# Substitutions in a minibinder against a cyclic nucleotide-binding domain

The target is a cyclic nucleotide-binding domain-containing protein from the PVC group.

Target sequence: MPSINLFRNHTEFDRFDAGATIFAKGDPGDSMYAIKDGEVDIVVGETVLETLGPGSIFGELALIDSNVRSASARARTACEIVPIDERRFTFLVQQTPMFALQVMKVLAQRLRRNTPGH

Starting binder, 73 residues: SSAAALIYLLRIAKVVKKLLRFLKREERRVARSEGASEEIRRLFRRLRKIAEELLRETEEKIREVIREMIRSQ

Backbone model:
């Protein structure tokens, strides 16, 4: 299902070159991120768990878990990434409820792809 | 591994529970608002229901993993 890119015209973003680490497993994290442009790999060890494109979000566990990142995020291509802390998350859901749907779609996809075993 | 899968699923459940609590609050706020359109009310009601379904699915997968861990012991 194509993601709606709520951040296509967003002017405040961080840029990452292809191959760059956005965050590493074990890093402290207090923000999630939305992809304005580019592709991001979610990685554990040597395994790419997901590849995410524009309009998708990642790092959502930081919103409710003050622990460390459970996976690494690496730019597959050059990326433009929008950081979303808890306050901004709340605002986005209130003002743009479709953002909540996008978060839930990402969570559902991860739930289904991480079924144990082969 | 089963233990790694369980930890991951429990974290997904925590995120979904937090989101569901937030969506329930927003649904109630919008329901009391004289200015909210019926379209907005339906949207938050639907979002809450989707979050509830996602939580149920996550909890079912957690139970499946726990059952498999017990059978393996």
């Amino acid at each position: 299902m194509p993601s709606i890119n709520l951040f296509r015209n967003h002017t405040e973003f961080d840029r990452f070159d292809a191959g760059a680490t956005i965050f590493a497993k074990g890093d402290p994290g207090d923000s999630m991120y939305a992809i304005k442009d580019g592709e991001v790999d979610i990685v554990v060890g040597e395994t790419v768990l997901e590849t995410l494109g524009p309009g998708s979000i990642f790092g959502e566990l930081a919103l409710i878990d003050s622990n460390v990142r459970s996976a690494s995020a690496r730019a597959r291509t050059a990326c433009e990434i929008v950081p979303i802390d808890e306050r901004r998350f709340t605002f986005l859901v209130q003002q743009t409820p479709m953002f909540a749907l996008q978060v839930m779609k990402v969570l559902a996809q991860r739930l289904r792809r991480n079924t144990p075993g082969h | 591994s089963s233990a790694a899968a369980l930890i991951y699923l429990l974290r997904i459940a925590k995120v979904v529970k937090k989101l569901l609590r937030f969506l329930k609050r927003e649904e109630r706020r919008v329901a009391r608002s004289e200015g909210a359109s019926e379209e907005i009310r339906r949207l938050f009601r639907r979002l809450r229901k989707i979050a509830e379904e996602l939580l149920r699915e996550t909890e079912e997968k957690i139970r499946e993993v726990i059952r498999e861990m017990i059978r393996s012991q």

The site is mostly helical. Binder helix 1 runs past target Leu61 and Ile64 toward Thr90, Val93 and Gln94. Helix 2 follows a largely nonpolar strip through target Pro97, Met104 and Leu111. All structures and binding outcomes here come from computation rather than experiment.

Each step makes substitutions in the current lead, initially the starting binder, and is compared with it.

## Step 1: Leu54→Phe

Leu54→Phe, in helix 2, is predicted to diminish binding sharply. The leucine rests against target Met104, Leu107 and Ala108, whereas the variant cannot be placed reliably on the target. A rigid ring may be too bulky here.

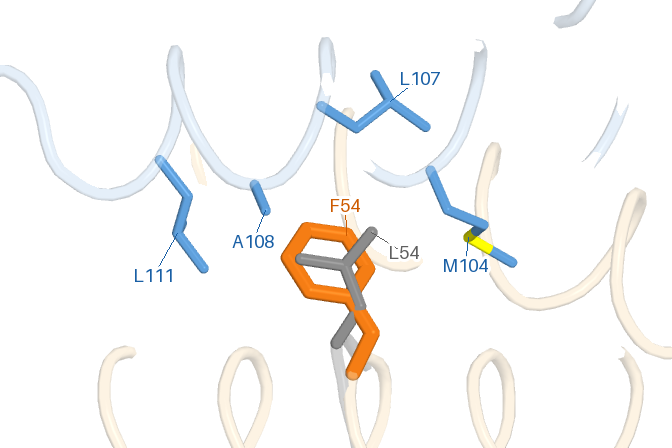
Leu54→Phe near target Met104, Leu107 and Ala108, with the old side chain gray, the new one orange and target residues blue. Dashes in these pictures mark polar contacts in a single prediction; the text goes by what most predictions agree on, which may be fewer bonds.

## Step 2: Lys14→Tyr and Phe44→Leu

With Lys14→Tyr and Phe44→Leu, the binder is far less likely to bind, by the model. Lys14 in helix 1 lies against target Ile64, and Phe44 in helix 2 against target Pro97. No dependable complex emerges, and either change could be responsible.

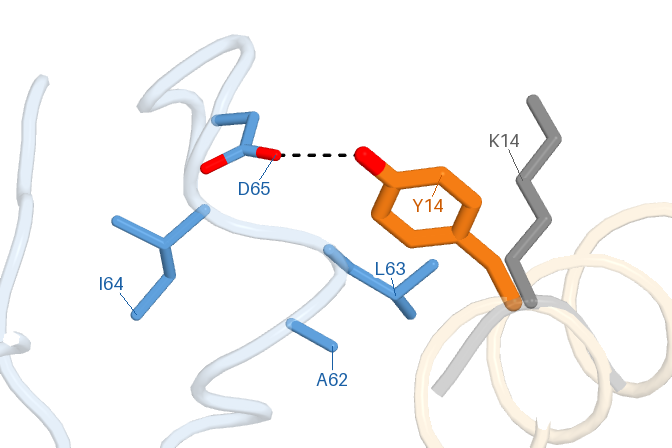
Lys14→Tyr beside target Leu63, Ile64 and Asp65.

## Step 3: Arg11→Lys and Val15→Trp

Arg11→Lys and Val15→Trp, both in helix 1, leave predicted binding about level. Lysine keeps arginine's charge and its contact with target Leu61. Tryptophan retains valine's target partners Leu61, Ile64 and Leu107, adds Glu60, Phe89 and Val103, and hydrogen-bonds to the Glu60 backbone. More contact brings no evident benefit, and the lead stays.

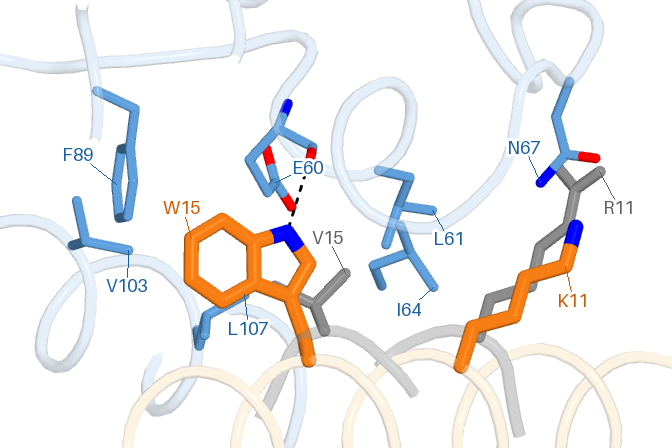
Val15→Trp and Arg11→Lys among target Glu60, Leu61, Ile64 and Phe89.

## Step 4: Leu43→Phe

Predicted binding is essentially unchanged by Leu43→Phe. This helix 2 position keeps target Pro97 and now reaches Met98, while binder Tyr8 picks up target Leu61. The ring seems tolerated, but it is not carried forward.

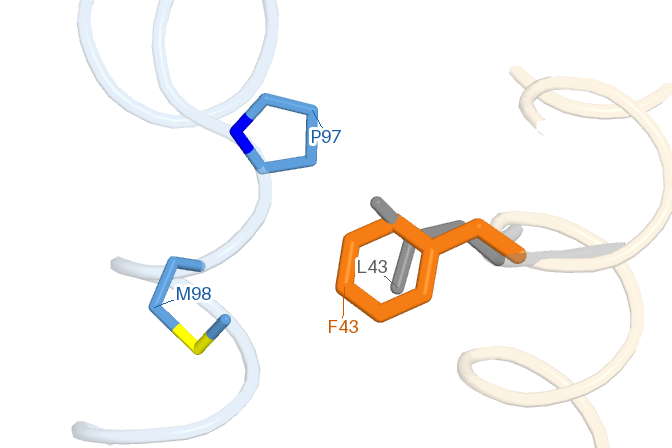
Leu43→Phe next to target Pro97 and Met98.

## Step 5: Arg11→Trp

Arg11→Trp makes binding much less likely, by the model. Arginine leans on target Leu61, but tryptophan yields no trustworthy arrangement. With target Glu60 and Asp65 nearby, a flexible, positive side chain plausibly fits better than a neutral ring.

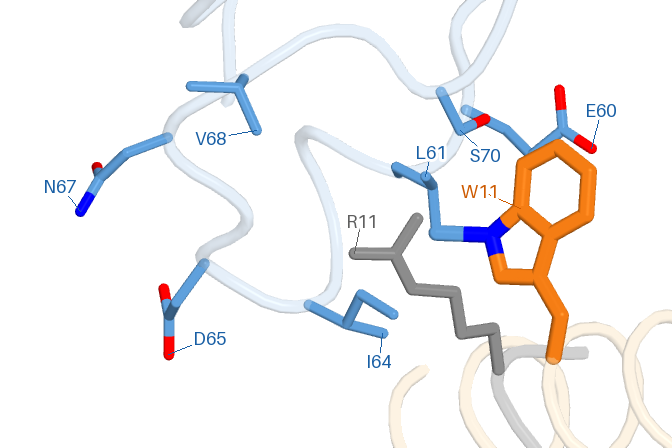
Arg11→Trp near target Glu60, Leu61, Ile64 and Asp65.

## Step 6: Ile12→Val and Glu57→Gln

Together, Ile12→Val and Glu57→Gln are predicted to diminish binding greatly. Ile12 in helix 1 and Glu57 in helix 2 both touch target Leu111, and Glu57 forms a salt bridge with target Arg112. The variant's placement is uncertain. Shortening one side chain or neutralizing the other could explain the loss.

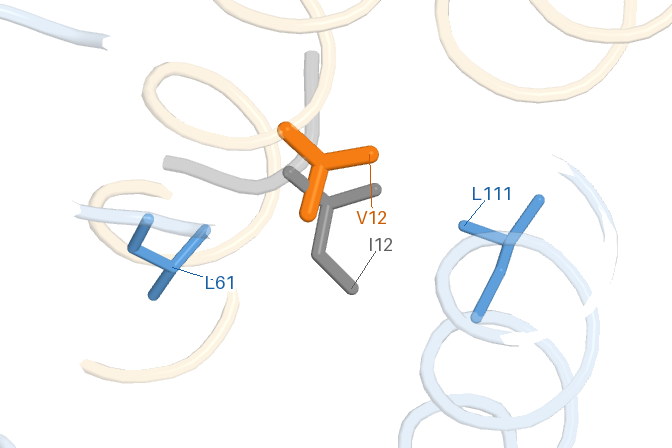
Ile12→Val with target Leu61 and Leu111.

## Step 7: Phe22→Leu

Phe22→Leu, in helix 1, is predicted to boost binding. Leucine keeps the ring's contacts with target Thr90 and Val93 and adds Phe89, suggesting that a smaller, more flexible hydrophobe settles in better. Binder Lys18 also gains packing against target Glu86, though binder Val15 loses target Leu61. This becomes the current lead.

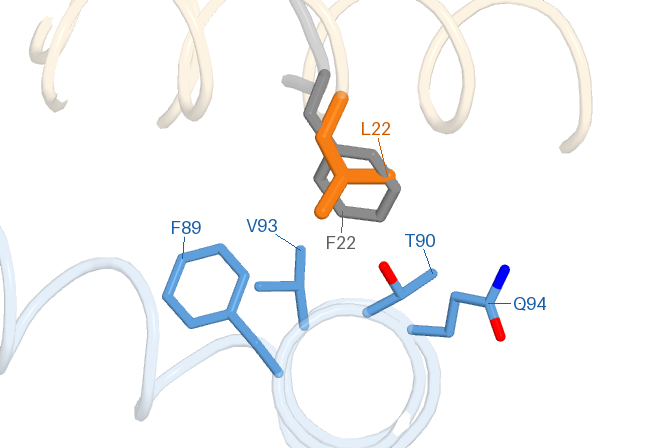
Phe22→Leu against target Phe89, Thr90 and Val93.

## Step 8: Val15→Lys and Leu43→Phe

By the model, Val15→Lys with Leu43→Phe is far less likely to bind. Position 15 trades target Glu60 and Leu107 for Leu61, which binder Arg11 loses. Phe43 again spans target Pro97 and Met98. Since that substitution was neutral in the earlier lead, suspicion falls on the lysine, a charge in largely nonpolar surroundings.

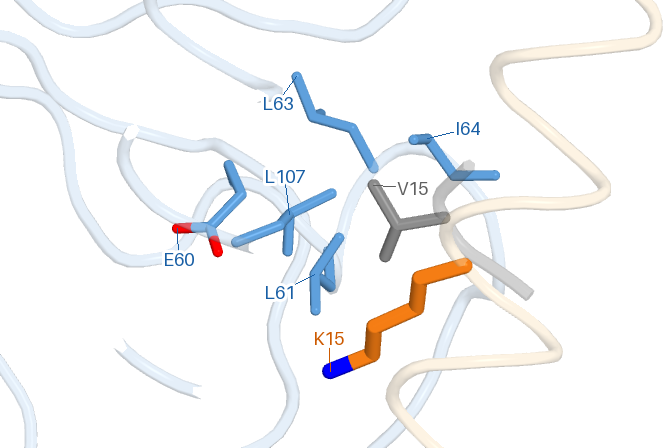
Val15→Lys amid target Glu60, Leu61, Ile64 and Leu107.

## Step 9: Val16→Tyr

A steep fall in predicted binding follows Val16→Tyr. This helix 1 valine only grazes target Leu107, and the variant finds no convincing position on the target. There may be too little room for a ring.

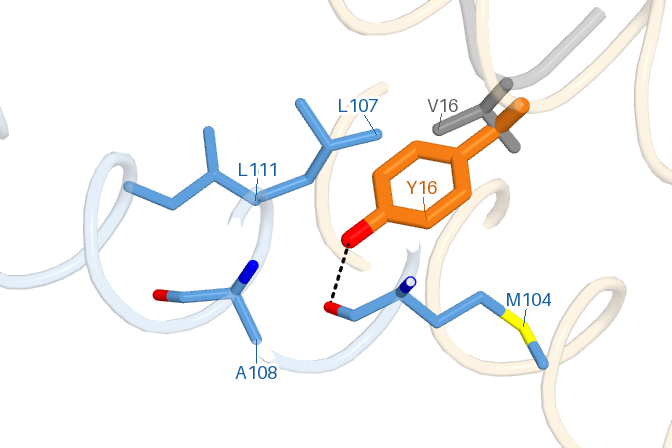
Val16→Tyr near target Met104, Leu107 and Leu111.

## Step 10: Arg11→Trp and Lys14→Phe

Arg11→Trp plus Lys14→Phe is predicted to diminish binding severely. Trp11 keeps target Leu61 and Ile64, and Phe14 adds Leu63 to lysine's contact with Ile64. The packing does not explain the drop, but two positive charges vanish beside an acidic patch, and Trp11 alone already fared badly.

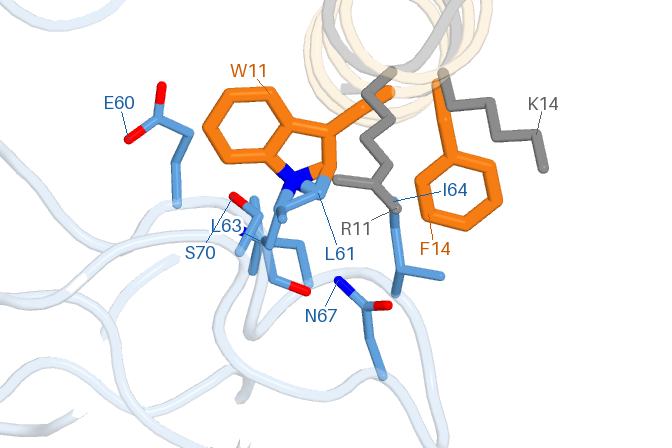
Arg11→Trp and Lys14→Phe around target Leu61, Leu63 and Ile64.

## Step 11: Arg11→Tyr and Leu54→Asn

Binding becomes much less likely, by the model, with Arg11→Tyr and Leu54→Asn. Arg11 lies on target Leu61 and Ile64, and Leu54 on target Met104 and Ala108, but the variant gives no credible complex. Another ring at 11 or a polar amide facing the nonpolar strip could each be costly.

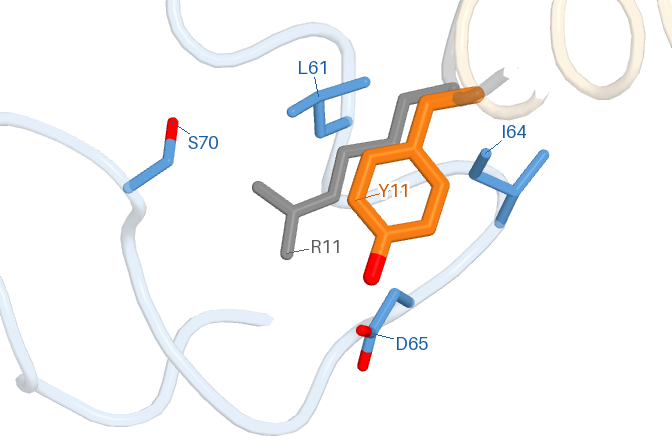
Arg11→Tyr beside target Leu61, Ile64 and Asp65.

## Step 12: Glu57→Met and Lys61→Arg

Glu57→Met and Lys61→Arg, in helix 2, are predicted to diminish binding. Both positions still touch target Leu111, but the salt bridge to target Arg112 and the hydrogen bond to target Thr115 disappear, as does binder Thr58's contact with Leu111. A new bridge from binder Arg11 to target Asp65 apparently does not compensate.

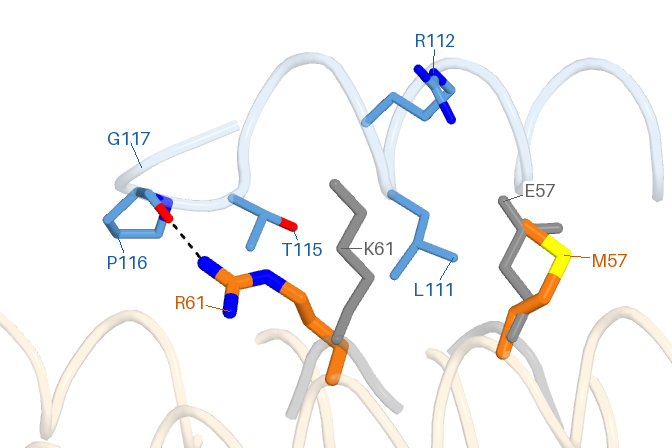
Glu57→Met and Lys61→Arg near target Leu111, Arg112 and Thr115.

## Step 13: Ile12→Leu and Ala51→Thr

The model rates Ile12→Leu with Ala51→Thr far less likely to bind. Position 12 goes from brushing target Leu111 to resting on it and Leu107. In helix 2, position 51 likewise firms up a marginal contact with target Met104. These gains leave the decline unexplained.

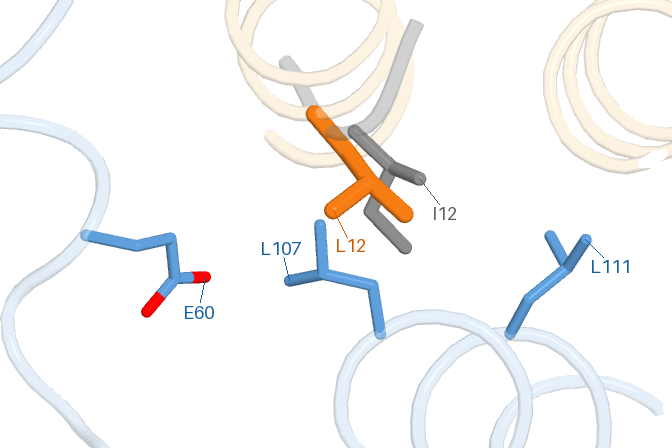
Ile12→Leu with target Glu60, Leu107 and Leu111.

## Step 14: Ala5→Pro and Val16→Ile

Ala5→Pro and Val16→Ile make little difference to predicted binding. Near the start of helix 1, proline gives up alanine's contact with target Pro116. Isoleucine skims target Leu107 as valine did, so modest growth at 16 seems acceptable. Neither is kept.

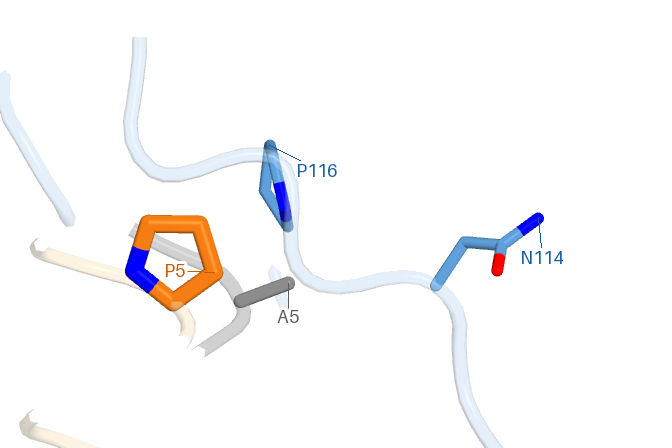
Ala5→Pro near target Asn114 and Pro116.

## Step 15: Glu26→Leu and Thr58→Met

Glu26→Leu with Thr58→Met is predicted to diminish binding heavily. In helix 1, Leu26 touches target Val93 and Gln94 but cannot make glutamate's hydrogen bond to Gln94. In helix 2, Met58 keeps threonine's partner, target Leu111. Binder Leu22 also loses target Phe89. The missing hydrogen bond may matter, though neither substitution is tested alone.

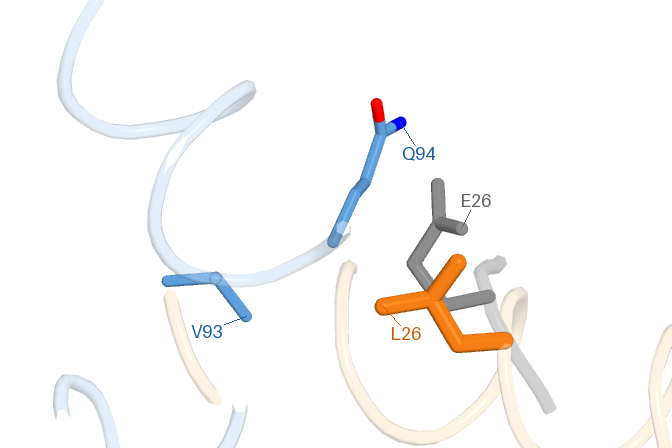
Glu26→Leu beside target Val93 and Gln94.

## Step 16: Ile12→Thr and Leu22→Glu

After Ile12→Thr and Leu22→Glu, the binder is less likely to bind, by the model. Position 12 swaps faint contact with target Leu111 for faint contact with Leu61. Glu22 hydrogen-bonds to target Thr90 but abandons Phe89 and Val93, probably a poor exchange on a hydrophobic patch.

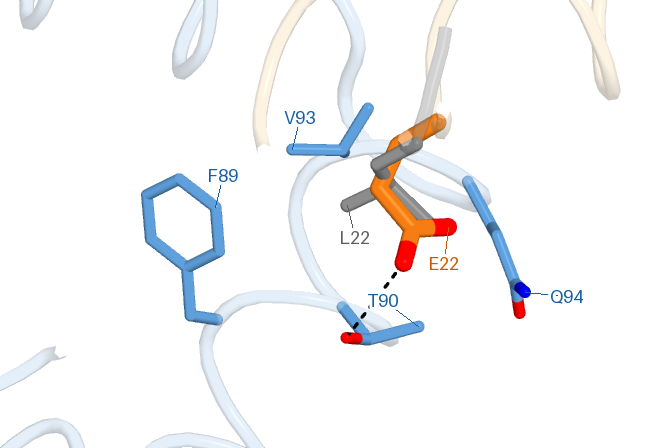
Leu22→Glu with target Phe89, Thr90 and Val93.

## Step 17: Ile40→Leu and Thr58→Ile

Ile40→Leu and Thr58→Ile, both in helix 2, are predicted to boost binding. Position 40, previously without a steady contact, now brushes target Pro97. Ile58 stays on target Leu111, keeping threonine's branched shape while replacing its hydroxyl with hydrocarbon, which may suit that leucine. Binder Val15 also shifts from target Leu107 to Leu61 and Ile64. The pair shares the credit and enters the current lead.

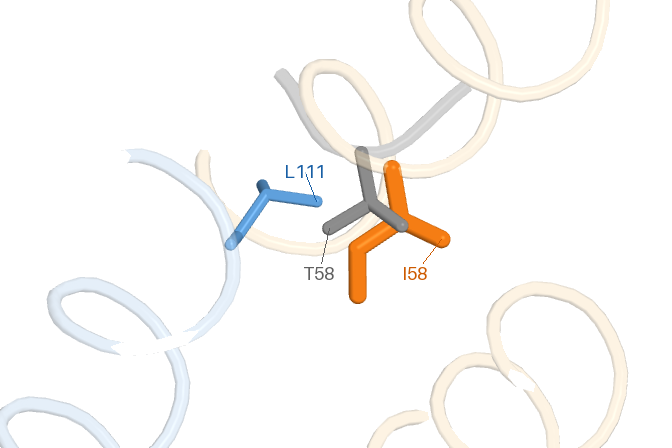
Thr58→Ile against target Leu111.

## The resulting design

The best design carries Phe22→Leu, Ile40→Leu and Thr58→Ile. Its interface is modelled with confidence, and it is far more likely to bind than the starting binder, by the model.

Final sequence: SSAAALIYLLRIAKVVKKLLRLLKREERRVARSEGASEELRRLFRRLRKIAEELLREIEEKIREVIREMIRSQ

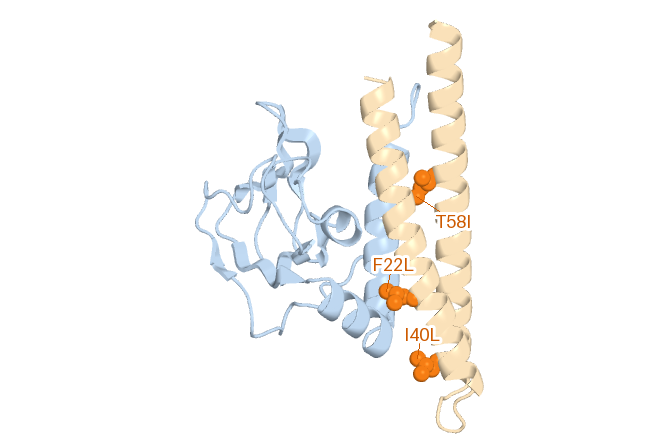
The whole final complex, with the target pale blue, the binder pale orange and side chains that differ from the start as orange spheres.

## What this target wants from a binder

The predictions favor a hydrophobic center built from medium-sized side chains. Binder Leu19 and Leu22 cover target Phe89 and Val93, while Leu43, Phe44 and Leu47 surround target Pro97. Binder Ile50 and Leu54 meet target Met104, and Ile58 meets target Leu111. Binder Ile12 and Val15 supply nonpolar contact with target Leu61.

Around that center, they favor keeping polar partners: binder Arg11 with target Asp65, Lys18 with target Glu86, Glu26 with target Gln94, and Glu57 with target Arg112. The evidence for both glutamates comes from paired substitutions, and Lys18 was never varied.

The predictions disfavor aromatic rings at binder positions 11, 16 and 54 and, less certainly, a ring at 14 or a charge at 15 or 22. Rings appear tolerated at 15 and 43 without evident gain, so extra contact alone is a poor guide to predicted binding.